# Designing an antibody Fv against coenzyme PQQ synthesis protein D

The target is bacterial coenzyme PQQ synthesis protein D: MPLTPDARPALWRLARLDFDPVRGQRVLLYPEGAMLLNGTGAAILELCDGRRTLADIAGELGARYGGADLLADVTEYLNALEQREMVRDAR

The starting Fv, numbered sequentially along each chain, is: VH: EVQLVQSGAEVKKPGSSVKVSCKASGGSFRIYGISWVRQAPGQGLEWMGVIIALPRDINYAQKFQGRVTITADESTSTAYMELSSLRSEDTAVYYCARPQEGFNYGSADYWGQGTLVTVSS VL: NFMLTQPHSVSESPGKTVTISCTRSSGSIGSSFVQWYQQRPGSAPTTVIYENNKRPSGVPDRFSGSIDSSSNSASLTISGLKTEDEADYYCQSYDYSSKTIVFGGGTKLTVL

Predicted starting complex, target first:
């Protein structure tokens, strides 16, 4: 199901954020592998706690990034990860 | 469907500059890295640099440091690469490229059609 | 930066299997993911392998990727070669210390 602004995104139960000390980079770990994240992707997924709405996540990051309106960007990113079964709606 | 559409071919004289554009459509632009890669005739792929527009983060290949400037205009979803002090060996096809959503950082999965820049007297 | 070294060319008959190597000059091949790109004349590259051994949707399963820590290399293997596989192939990895993308020199595959 596509994530909407009212969704409450959370990482898949078997996925977790971590730091890869060999590569010096943040990663999304899952049973079959790891996904290296850029700084913005990591910042989005750090806020996916199942309690914030997608809109809350976009607003918080927008404030960090000089007041940018990130709703469309965050929605697209999280739906791409929902399609890969790494993110779900915790409602 | 993400598409990257580049500006048209250019013919330039040595010592001049060229600015190639790369317009993104069909997906988010500003949170992904846009890389520039060139390919001289009969040669391999050569990475030039990358920009992530928000927050702005730019990295250049050492070979091009000082001659290349990569920028982005978020309002038009367009990245630019400007190469100055052109020489004949800068004759190449210039590509822009972007990773897939949620894909490994530092990959290149959507490619522009390429822009031929010819440097001749 | 490290370098990625590929053979300049390889050739093989239709129906056979070819392996294209990609050797990393310094640091471990396993310290970053390897991608493989296919490029036909006049076209932009396309991804055939990402994250060492994964295939994008639409890439035939006769394409496979692997890494080998003992030789410090990655390999692209194409089984059941078809004439349409004739192309240039590039490996690519990321250098985290310099934050740069590194391409191999490319391999021309000829299918006779």
């Amino acid at each position: 199901m596509p994530l909407t602004p009212d969704a409450r995104p959370a990482l898949w139960r078997l996925a977790r954020l971590d730091f890869d000390p060999v590569r010096g980079q943040r990663v999304l770990l899952y049973p079959e592998g790891a996904m290296l994240l850029n700084g913005t992707g990591a910042a989005i997924l750090e806020l996916c706690d199942g309690r914030r709405t997608l809109a809350d996540i976009a607003g918080e990051l927008g404030a960090r990034y000089g007041g940018a309106d990130l709703l469309a960007d965050v929605t697209e990113y999280l739906n791409a990860l929902e399609q890969r079964e790494m993110v779900r709606d915790a409602r | 469907e993400v598409q990257l559409v580049q500006s048209g071919a250019e013919v330039k004289k040595p010592g001049s500059s060229v600015k190639v554009s790369c317009k993104a459509s069909g997906g988010s632009f500003r949170i992904y890295g846009i890389s520039w890669v060139r390919q001289a005739p009969g040669q391999g792929l050569e990475w030039m640099g990358v920009i992530i527009a928000l927050p702005r983060d730019i990295n250049y290949a050492q070979k091009f440091q000082g001659r290349v400037t990569i920028t982005a205009d978020e309002s038009t979803s367009t990245a630019y690469m400007e190469l100055s002090s052109l020489r004949s060996e800068d004759t190449a096809v210039y590509y822009c490229a972007r990773p897939q959503e949620g894909f490994n950082y530092g990959s290149a999965d959507y490619w522009g059609q390429g822009t031929l820049v010819t440097v001749s007297s | 930066n490290f370098m990625l070294t590929q053979p300049h060319s390889v050739s093989e008959s239709p129906g056979k299997t070819v392996t294209i190597s990609c050797t990393r000059s310094s640091g471990s091949i396993g310290s970053s993911f390897v991608q493989w790109y296919q490029q036909r004349p006049g076209s932009a590259p396309t991804t055939v392998i990402y994250e060492n051994n994964k295939r994008p949707s639409g890439v035939p399963d006769r394409f496979s990727g692997s890494i080998d820590s003992s030789s410090n290399s990655a390999s692209l293997t194409i089984s059941g070669l078809k004439t349409e596989d004739e192309a240039d192939y590039y490996c690519q990895s990321y250098d985290y210390s310099s934050k740069t993308i590194v391409f191999g020199g490319g391999t021309k595959l000829t299918v006779l």

All structures and outcomes here are a model's predictions, plausible but untested by experiment.

## 1. What does heavy I31Y + light E51Y + light K54I do?

Heavy I31, in CDR-H1, rests against target T40, D73 and Y77, and its backbone hydrogen-bonds to N38. In CDR-L2, light E51 grazes target Y30, A34 and R84, while light K54 hydrogen-bonds to target Y30.

Predicted binding is much weaker, so the starting design remains the reference. The candidate has no reliable pose. Tyrosine may crowd the site around heavy 31, but either light mutation could also be responsible.

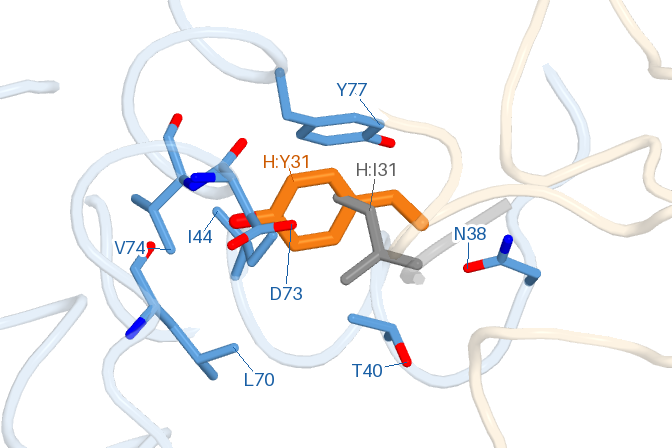
Heavy I31Y overlaid on the reference pose, with the old side chain gray, the new one orange, and target residues including T40, D73 and Y77 blue. In every panel, a dashed line is a polar contact in that particular model; the text goes by what most predictions agree on, which may be fewer bonds.

## 2. How does heavy I31Q + G102I + Y105N fare?

Heavy I31 again gives up the side chain touching target T40, D73 and Y77. In CDR-H3, heavy G102 skims target M35, Y77, L81 and R84, and heavy Y105 lies against target Q25 and N38.

These mutations are expected to hurt badly. No convincing complex emerges, perhaps because two packing residues become more polar while a branched side chain crowds the loop.

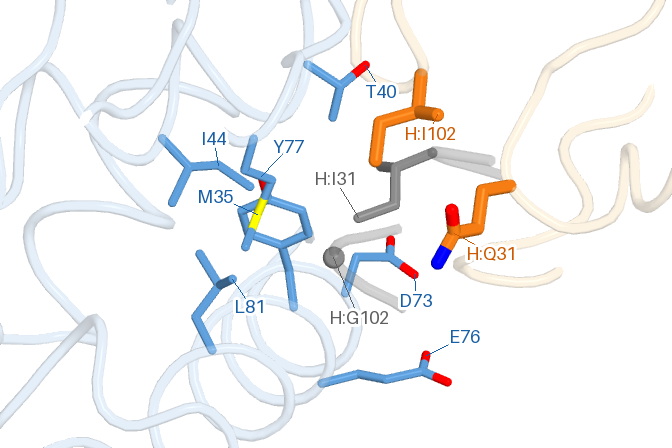
Heavy I31Q + G102I near target M35, T40, D73 and Y77.

## 3. What follows from heavy I31K + heavy Y32M + light F33I?

Heavy I31 and Y32 both contact target Y77, and light F33, in CDR-L1, covers target A34 and L36.

Predicted affinity decreases sharply, and the Fv cannot be placed with confidence. Burying a lysine or removing two aromatic rings could each be costly.

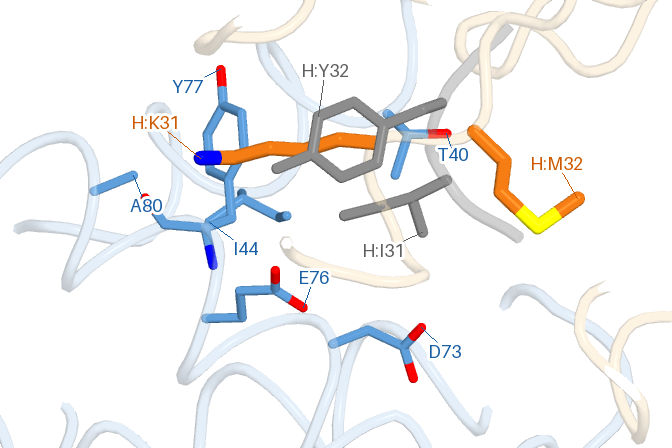
Heavy I31K + Y32M overlaid on the reference pose, beside target D73, E76 and Y77.

## 4. What happens with heavy G102A + heavy F103S + light Y96M?

Heavy G102 and F103 only brush the target around M35 and R84. Light Y96, in CDR-L3, sits against target R23, Q25 and L36.

Predicted binding is about the same, and the reference stays. Heavy A102 gains contact with target Y77 and a backbone hydrogen bond to N38, heavy S103 remains marginal, and light M96 keeps the tyrosine's partners. Small gains and losses may cancel.

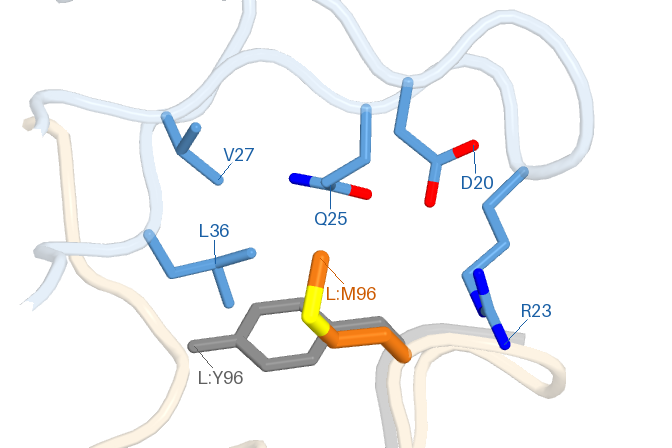
Light Y96M near target R23, Q25 and L36, with the old binder overlaid on the new pose.

## 5. What does heavy E101F + N104P + Y105L change?

In CDR-H3, heavy E101 touches target A80 and lies near the like-charged target E76. Heavy N104 grazes target L36, and heavy Y105 meets target Q25 and N38.

Predicted affinity hardly moves, so none of these is kept. Heavy F101 still touches target A80, heavy P104 and L105 make only faint contact, and heavy R98 gains a salt bridge to target E76. Relief of charge repulsion may offset the lost tyrosine packing.

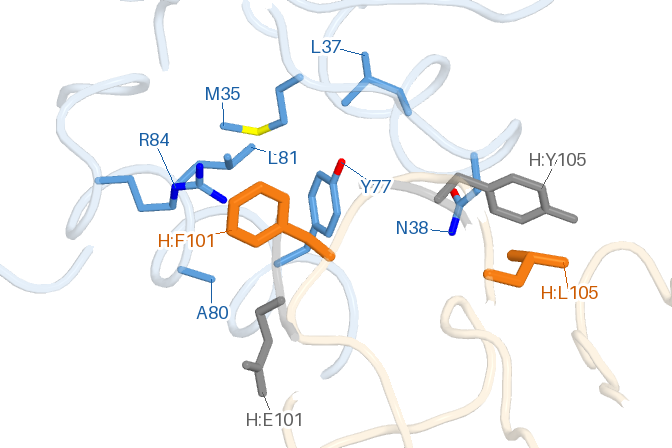
Heavy E101F + Y105L with target M35, N38, A80 and R84.

## 6. How does heavy F29K fare?

Heavy F29, in CDR-H1, has no lasting contact with the target.

The mutation is predicted to diminish binding greatly, leaving no dependable pose. This phenylalanine probably anchors the loop in the antibody's own core, where a charged lysine would fit poorly.

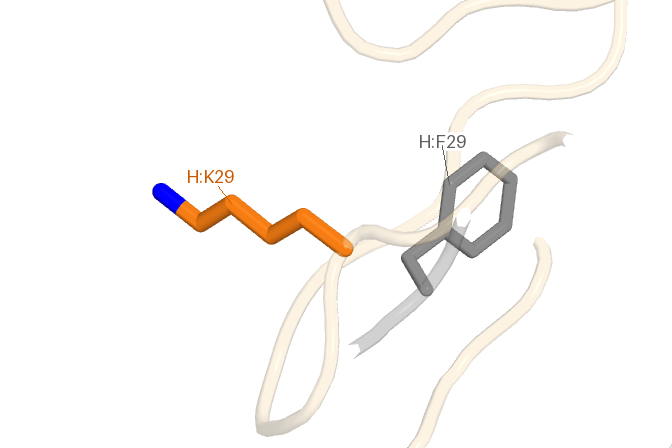
Heavy F29K, with no target residue close enough to draw.

## 7. What does light G30A do?

Light G30, in CDR-L1, hydrogen-bonds through its backbone to target R23.

Predicted binding is essentially unchanged, and the starting design is still the reference. Light A30 only skims target R23, while heavy N104 picks up contact with target L37. The hydrogen bond seems either dispensable or easily compensated.

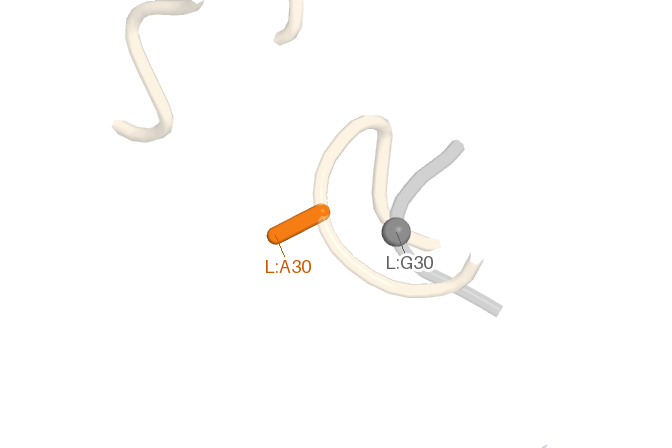
Light G30A, with no target residue near enough to show.

## 8. What comes of heavy E101Y + heavy Y105P + light F33Y?

Heavy E101 sits by target A80 and the acidic E76, heavy Y105 by target Q25 and N38, and light F33 by target A34 and L36.

Predicted binding is stronger, and all three mutations enter the reference. Heavy Y101 makes a backbone hydrogen bond to target R84, and light Y33 hydrogen-bonds to the backbone of target A34. Heavy P105 has no steady partner. Elsewhere, heavy R98 forms a salt bridge with target E76, and heavy F103 reaches target Y77.

Less repulsion and new hydrogen bonds plausibly contribute, though no mutation is isolated. Candidate 5 gains the same salt bridge without a net benefit, so that bridge is unlikely to be the whole explanation.

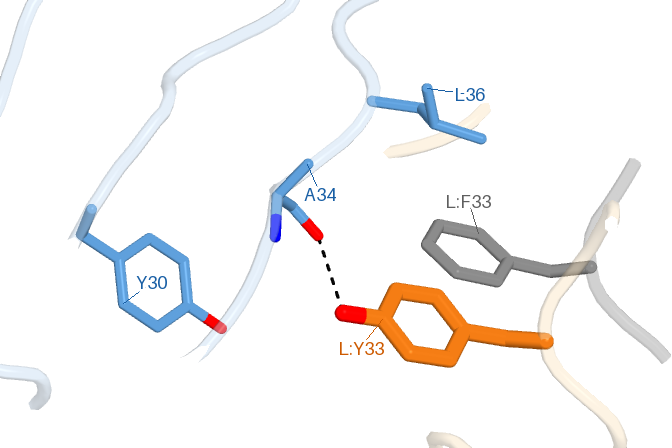
Light F33Y beside target Y30, A34 and L36.

## 9. What happens with heavy G27D + heavy L54I + light S32R?

Heavy G27, in CDR-H1, grazes target E76, and light S32, in CDR-L1, grazes target R23. Heavy L54, in CDR-H2, touches target Y65 and makes a backbone hydrogen bond to T40.

A large decrease in predicted affinity leaves the reference in place. No trustworthy pose is found. Repulsion is a possible cause, since an acid is introduced near an acid and an arginine near an arginine.

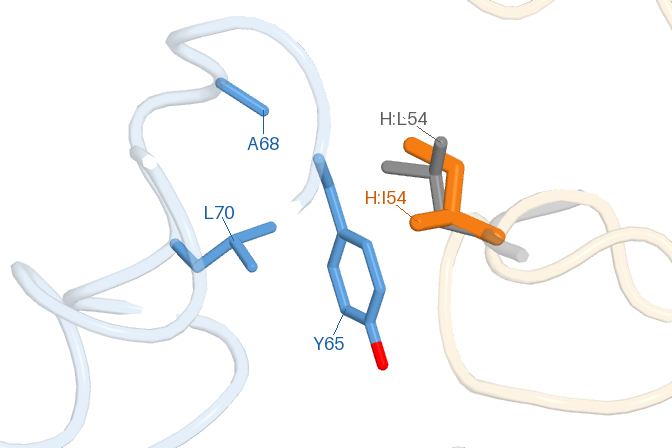
Heavy L54I near target Y65, A68 and L70.

## 10. What does heavy P105L change?

Heavy P105 makes no persistent target contact in the reference.

Predicted binding stays about level, so proline remains. Leucine reaches target Q25 and N38, but heavy F103 loses target Y77. The trade appears even, suggesting that proline itself is not essential to the gain in candidate 8.

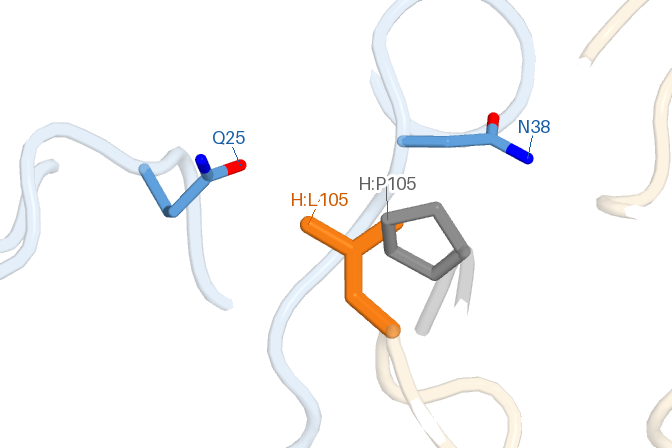
Heavy P105L with target Q25 and N38.

## 11. How does heavy G102P fare?

Heavy G102, in CDR-H3, now has no steady partner on the target.

Proline is predicted to boost binding greatly and joins the reference. Its ring settles against Y77 and A80 on a target helix. Heavy I31 gains contact with target E76, heavy Y32 hydrogen-bonds to that same residue, and heavy L54 meets target T40. In exchange, heavy I31 loses target N38 and T40, and heavy P55 eases away from target Y65.

Proline probably stiffens the loop while supplying a compact nonpolar surface. Alanine and isoleucine, tried here only alongside other mutations, lack that ring constraint.

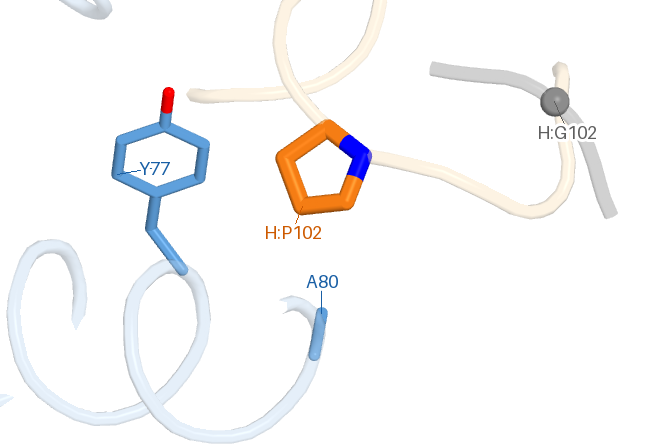
Heavy G102P near target Y77 and A80, with the old binder overlaid on the new pose.

## 12. What does heavy P55F do?

Heavy P55, in CDR-H2, only brushes target N38, T40 and Y65.

Predicted affinity increases substantially, and this candidate becomes the reference. Phenylalanine spreads across target T40, Y65, A68 and L70. Heavy I52 and D57 engage target N38, and heavy Y101 meets target M35, although heavy S28, I31 and L54 shed some packing. The larger ring likely covers a mostly nonpolar patch that proline cannot span.

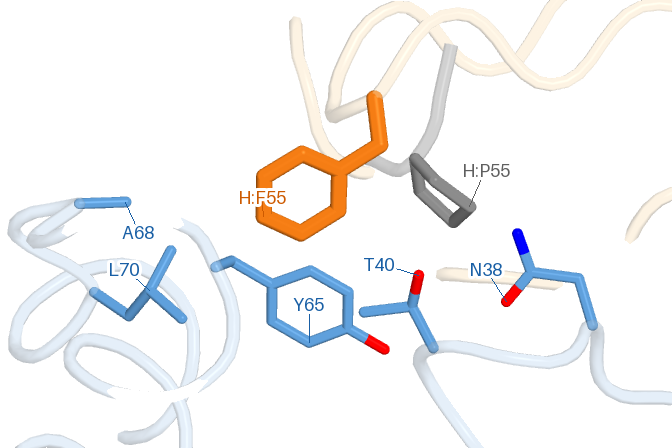
Heavy P55F among target N38, T40, Y65, A68 and L70.

## 13. What follows from heavy I31D + heavy F103R + light S31P?

Heavy I31 now lies against target D73 and E76. Heavy F103 nestles among target N38, T40, G41, I44 and Y77, with a backbone-to-backbone hydrogen bond to N38. Light S31, in CDR-L1, skims target R23.

The combination is expected to hurt severely and is dropped. It yields no reliable pose. Aspartate would face two acids and arginine would bring charge into a snug aromatic site, so either could explain the loss, and the proline may add to it.

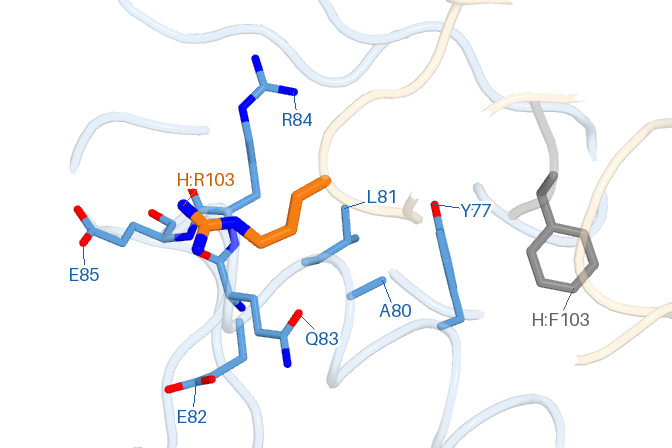
Heavy F103R overlaid on the reference pose, near target Y77, A80, L81 and R84.

## 14. What happens with heavy R30Y?

Heavy R30, in CDR-H1, forms a salt bridge with target D73 and hydrogen-bonds to the backbone of target D69.

With tyrosine, predicted binding is far weaker, so arginine stays. The model finds no confident arrangement, probably because a neutral ring cannot replace the charge pairing at this acidic patch.

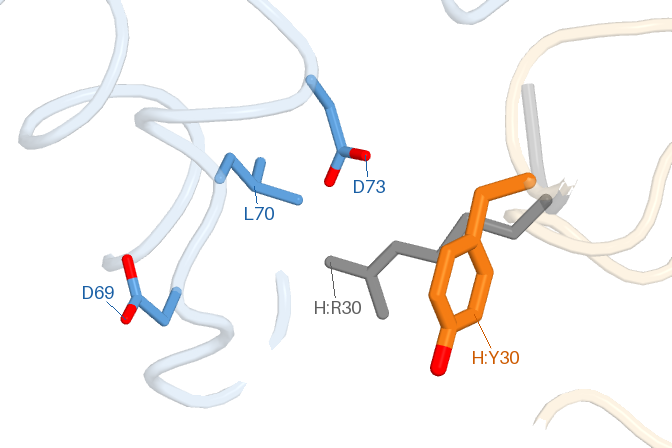
Heavy R30Y overlaid on the reference pose, beside target D69, L70 and D73.

## 15. How does heavy G27T + L54I + N104H fare?

Heavy G27 grazes target E76, heavy L54 rests on target L70 and D73, and heavy N104 touches target L36.

Predicted affinity decreases steeply, and the reference holds. Heavy T27 remains peripheral, heavy I54 meets target T40 and L70, and heavy H104 only brushes target R84. Despite some new packing elsewhere, heavy I52 and D57 lose target N38, and heavy F55 loses target L70.

Isoleucine branches closer to the backbone and may displace CDR-H2. However, both candidates containing heavy L54I also replace heavy G27, so the cause remains open.

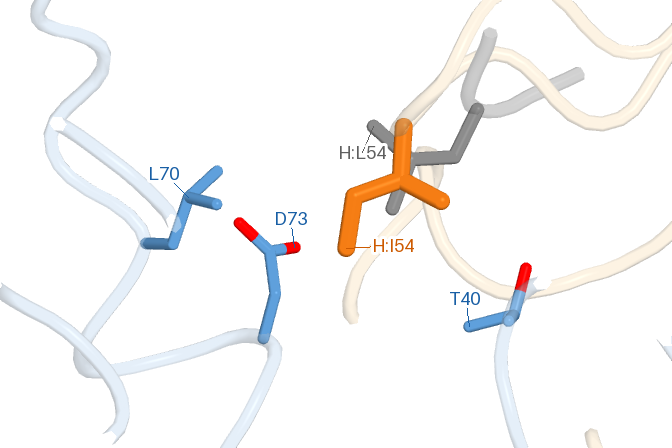
Heavy L54I with target T40, L70 and D73.

## 16. What does heavy G106I change?

Heavy G106, in CDR-H3, makes glancing contact with target L36.

This mutation is predicted to diminish binding sharply and is not kept. Isoleucine finds no steady partner, and heavy N104 and P105 lose target L36 and L37, although light Y96 gains a backbone hydrogen bond to target Q25. Glycine's small size or flexibility probably lets its neighbours lie against the target.

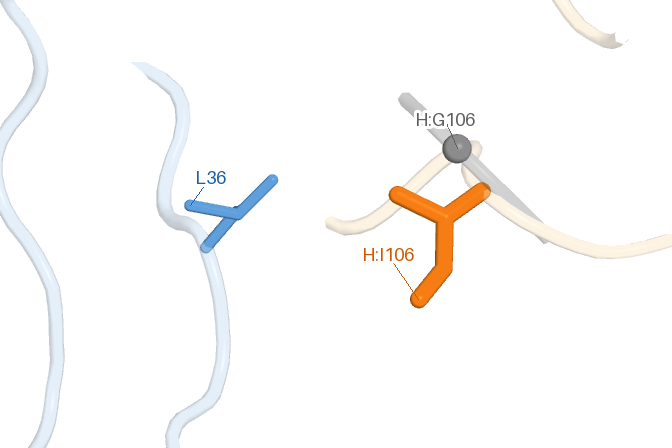
Heavy G106I near target L36.

## 17. What comes of heavy I52L?

Heavy I52, in CDR-H2, leans against target N38.

Predicted binding is much weaker, so isoleucine stays. Leucine scarcely reaches target N38, and heavy D57 loses its hydrogen bond there. Heavy R30 also loses target D69 and heavy Y101 loses target A80, while light Y33 gains a bond to the backbone of target A34. Shape seems to matter here, since the two side chains are equal in size.

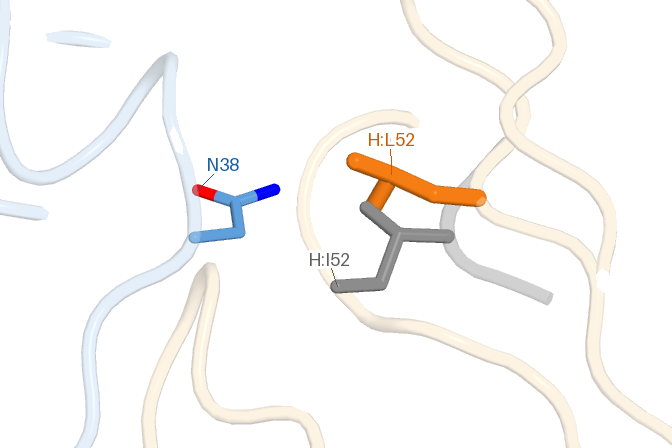
Heavy I52L beside target N38.

## 18. What does heavy D57G do?

Heavy D57, in CDR-H2, hydrogen-bonds to target N38.

Glycine is expected to hurt greatly, and the reference is retained. The bond disappears, heavy F55 loses target L70, and heavy Y101 loses target M35 and A80. New contacts from heavy S28, I31 and P102 apparently cannot compensate. Aspartate likely both holds target N38 and steadies its own loop.

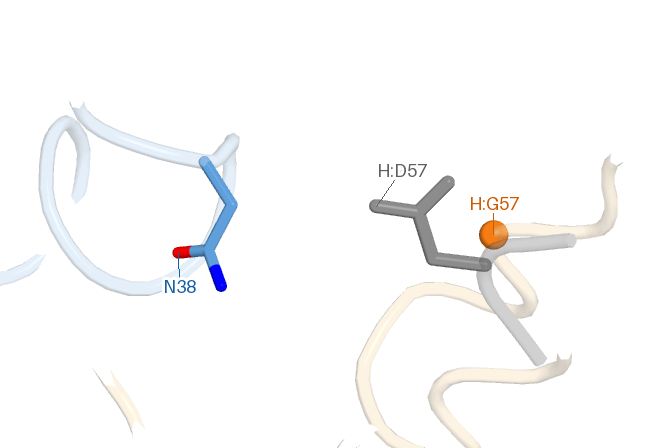
Heavy D57G beside target N38.

## The final design and what the target wants

Candidate 12 is the best overall, with far stronger predicted binding than the start. It carries heavy P55F + E101Y + G102P + Y105P and light F33Y.

Its sequence is: VH: EVQLVQSGAEVKKPGSSVKVSCKASGGSFRIYGISWVRQAPGQGLEWMGVIIALFRDINYAQKFQGRVTITADESTSTAYMELSSLRSEDTAVYYCARPQYPFNPGSADYWGQGTLVTVSS VL: NFMLTQPHSVSESPGKTVTISCTRSSGSIGSSYVQWYQQRPGSAPTTVIYENNKRPSGVPDRFSGSIDSSSNSASLTISGLKTEDEADYYCQSYDYSSKTIVFGGGTKLTVL

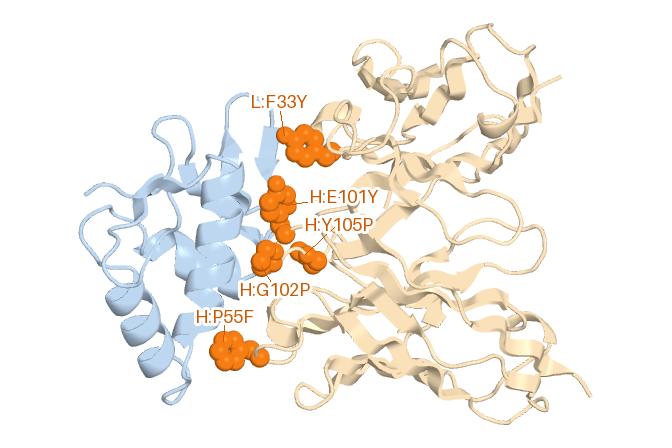
The whole final complex, with the target pale blue, the binder pale orange, and side chains that differ from the start as orange spheres.

The predictions favor an interface led by the heavy chain. The clearest gains come from a compact, rigid proline at heavy 102 against target Y77 and an aromatic ring at heavy 55 over target T40, Y65, A68 and L70. Heavy F103 fills the site beside target I44 and Y77, though its contribution is never isolated.

Around that packing, the predictions favor a positive heavy R30 opposite target D73, with the branched heavy I52 and hydrogen-bonding heavy D57 at target N38. Evidence for uncharged heavy Y101 near target A80, nonpolar heavy I31, and light Y33 bonded to target Y30 comes only from combined mutations. Heavy 105 accepts either proline or leucine.

The modelled results argue against placing like charges together, putting charge into nonpolar sites, or assuming that leucine and isoleucine are interchangeable. They also favor keeping heavy F29 and G106, which hardly meet the target but probably shape the loops that do.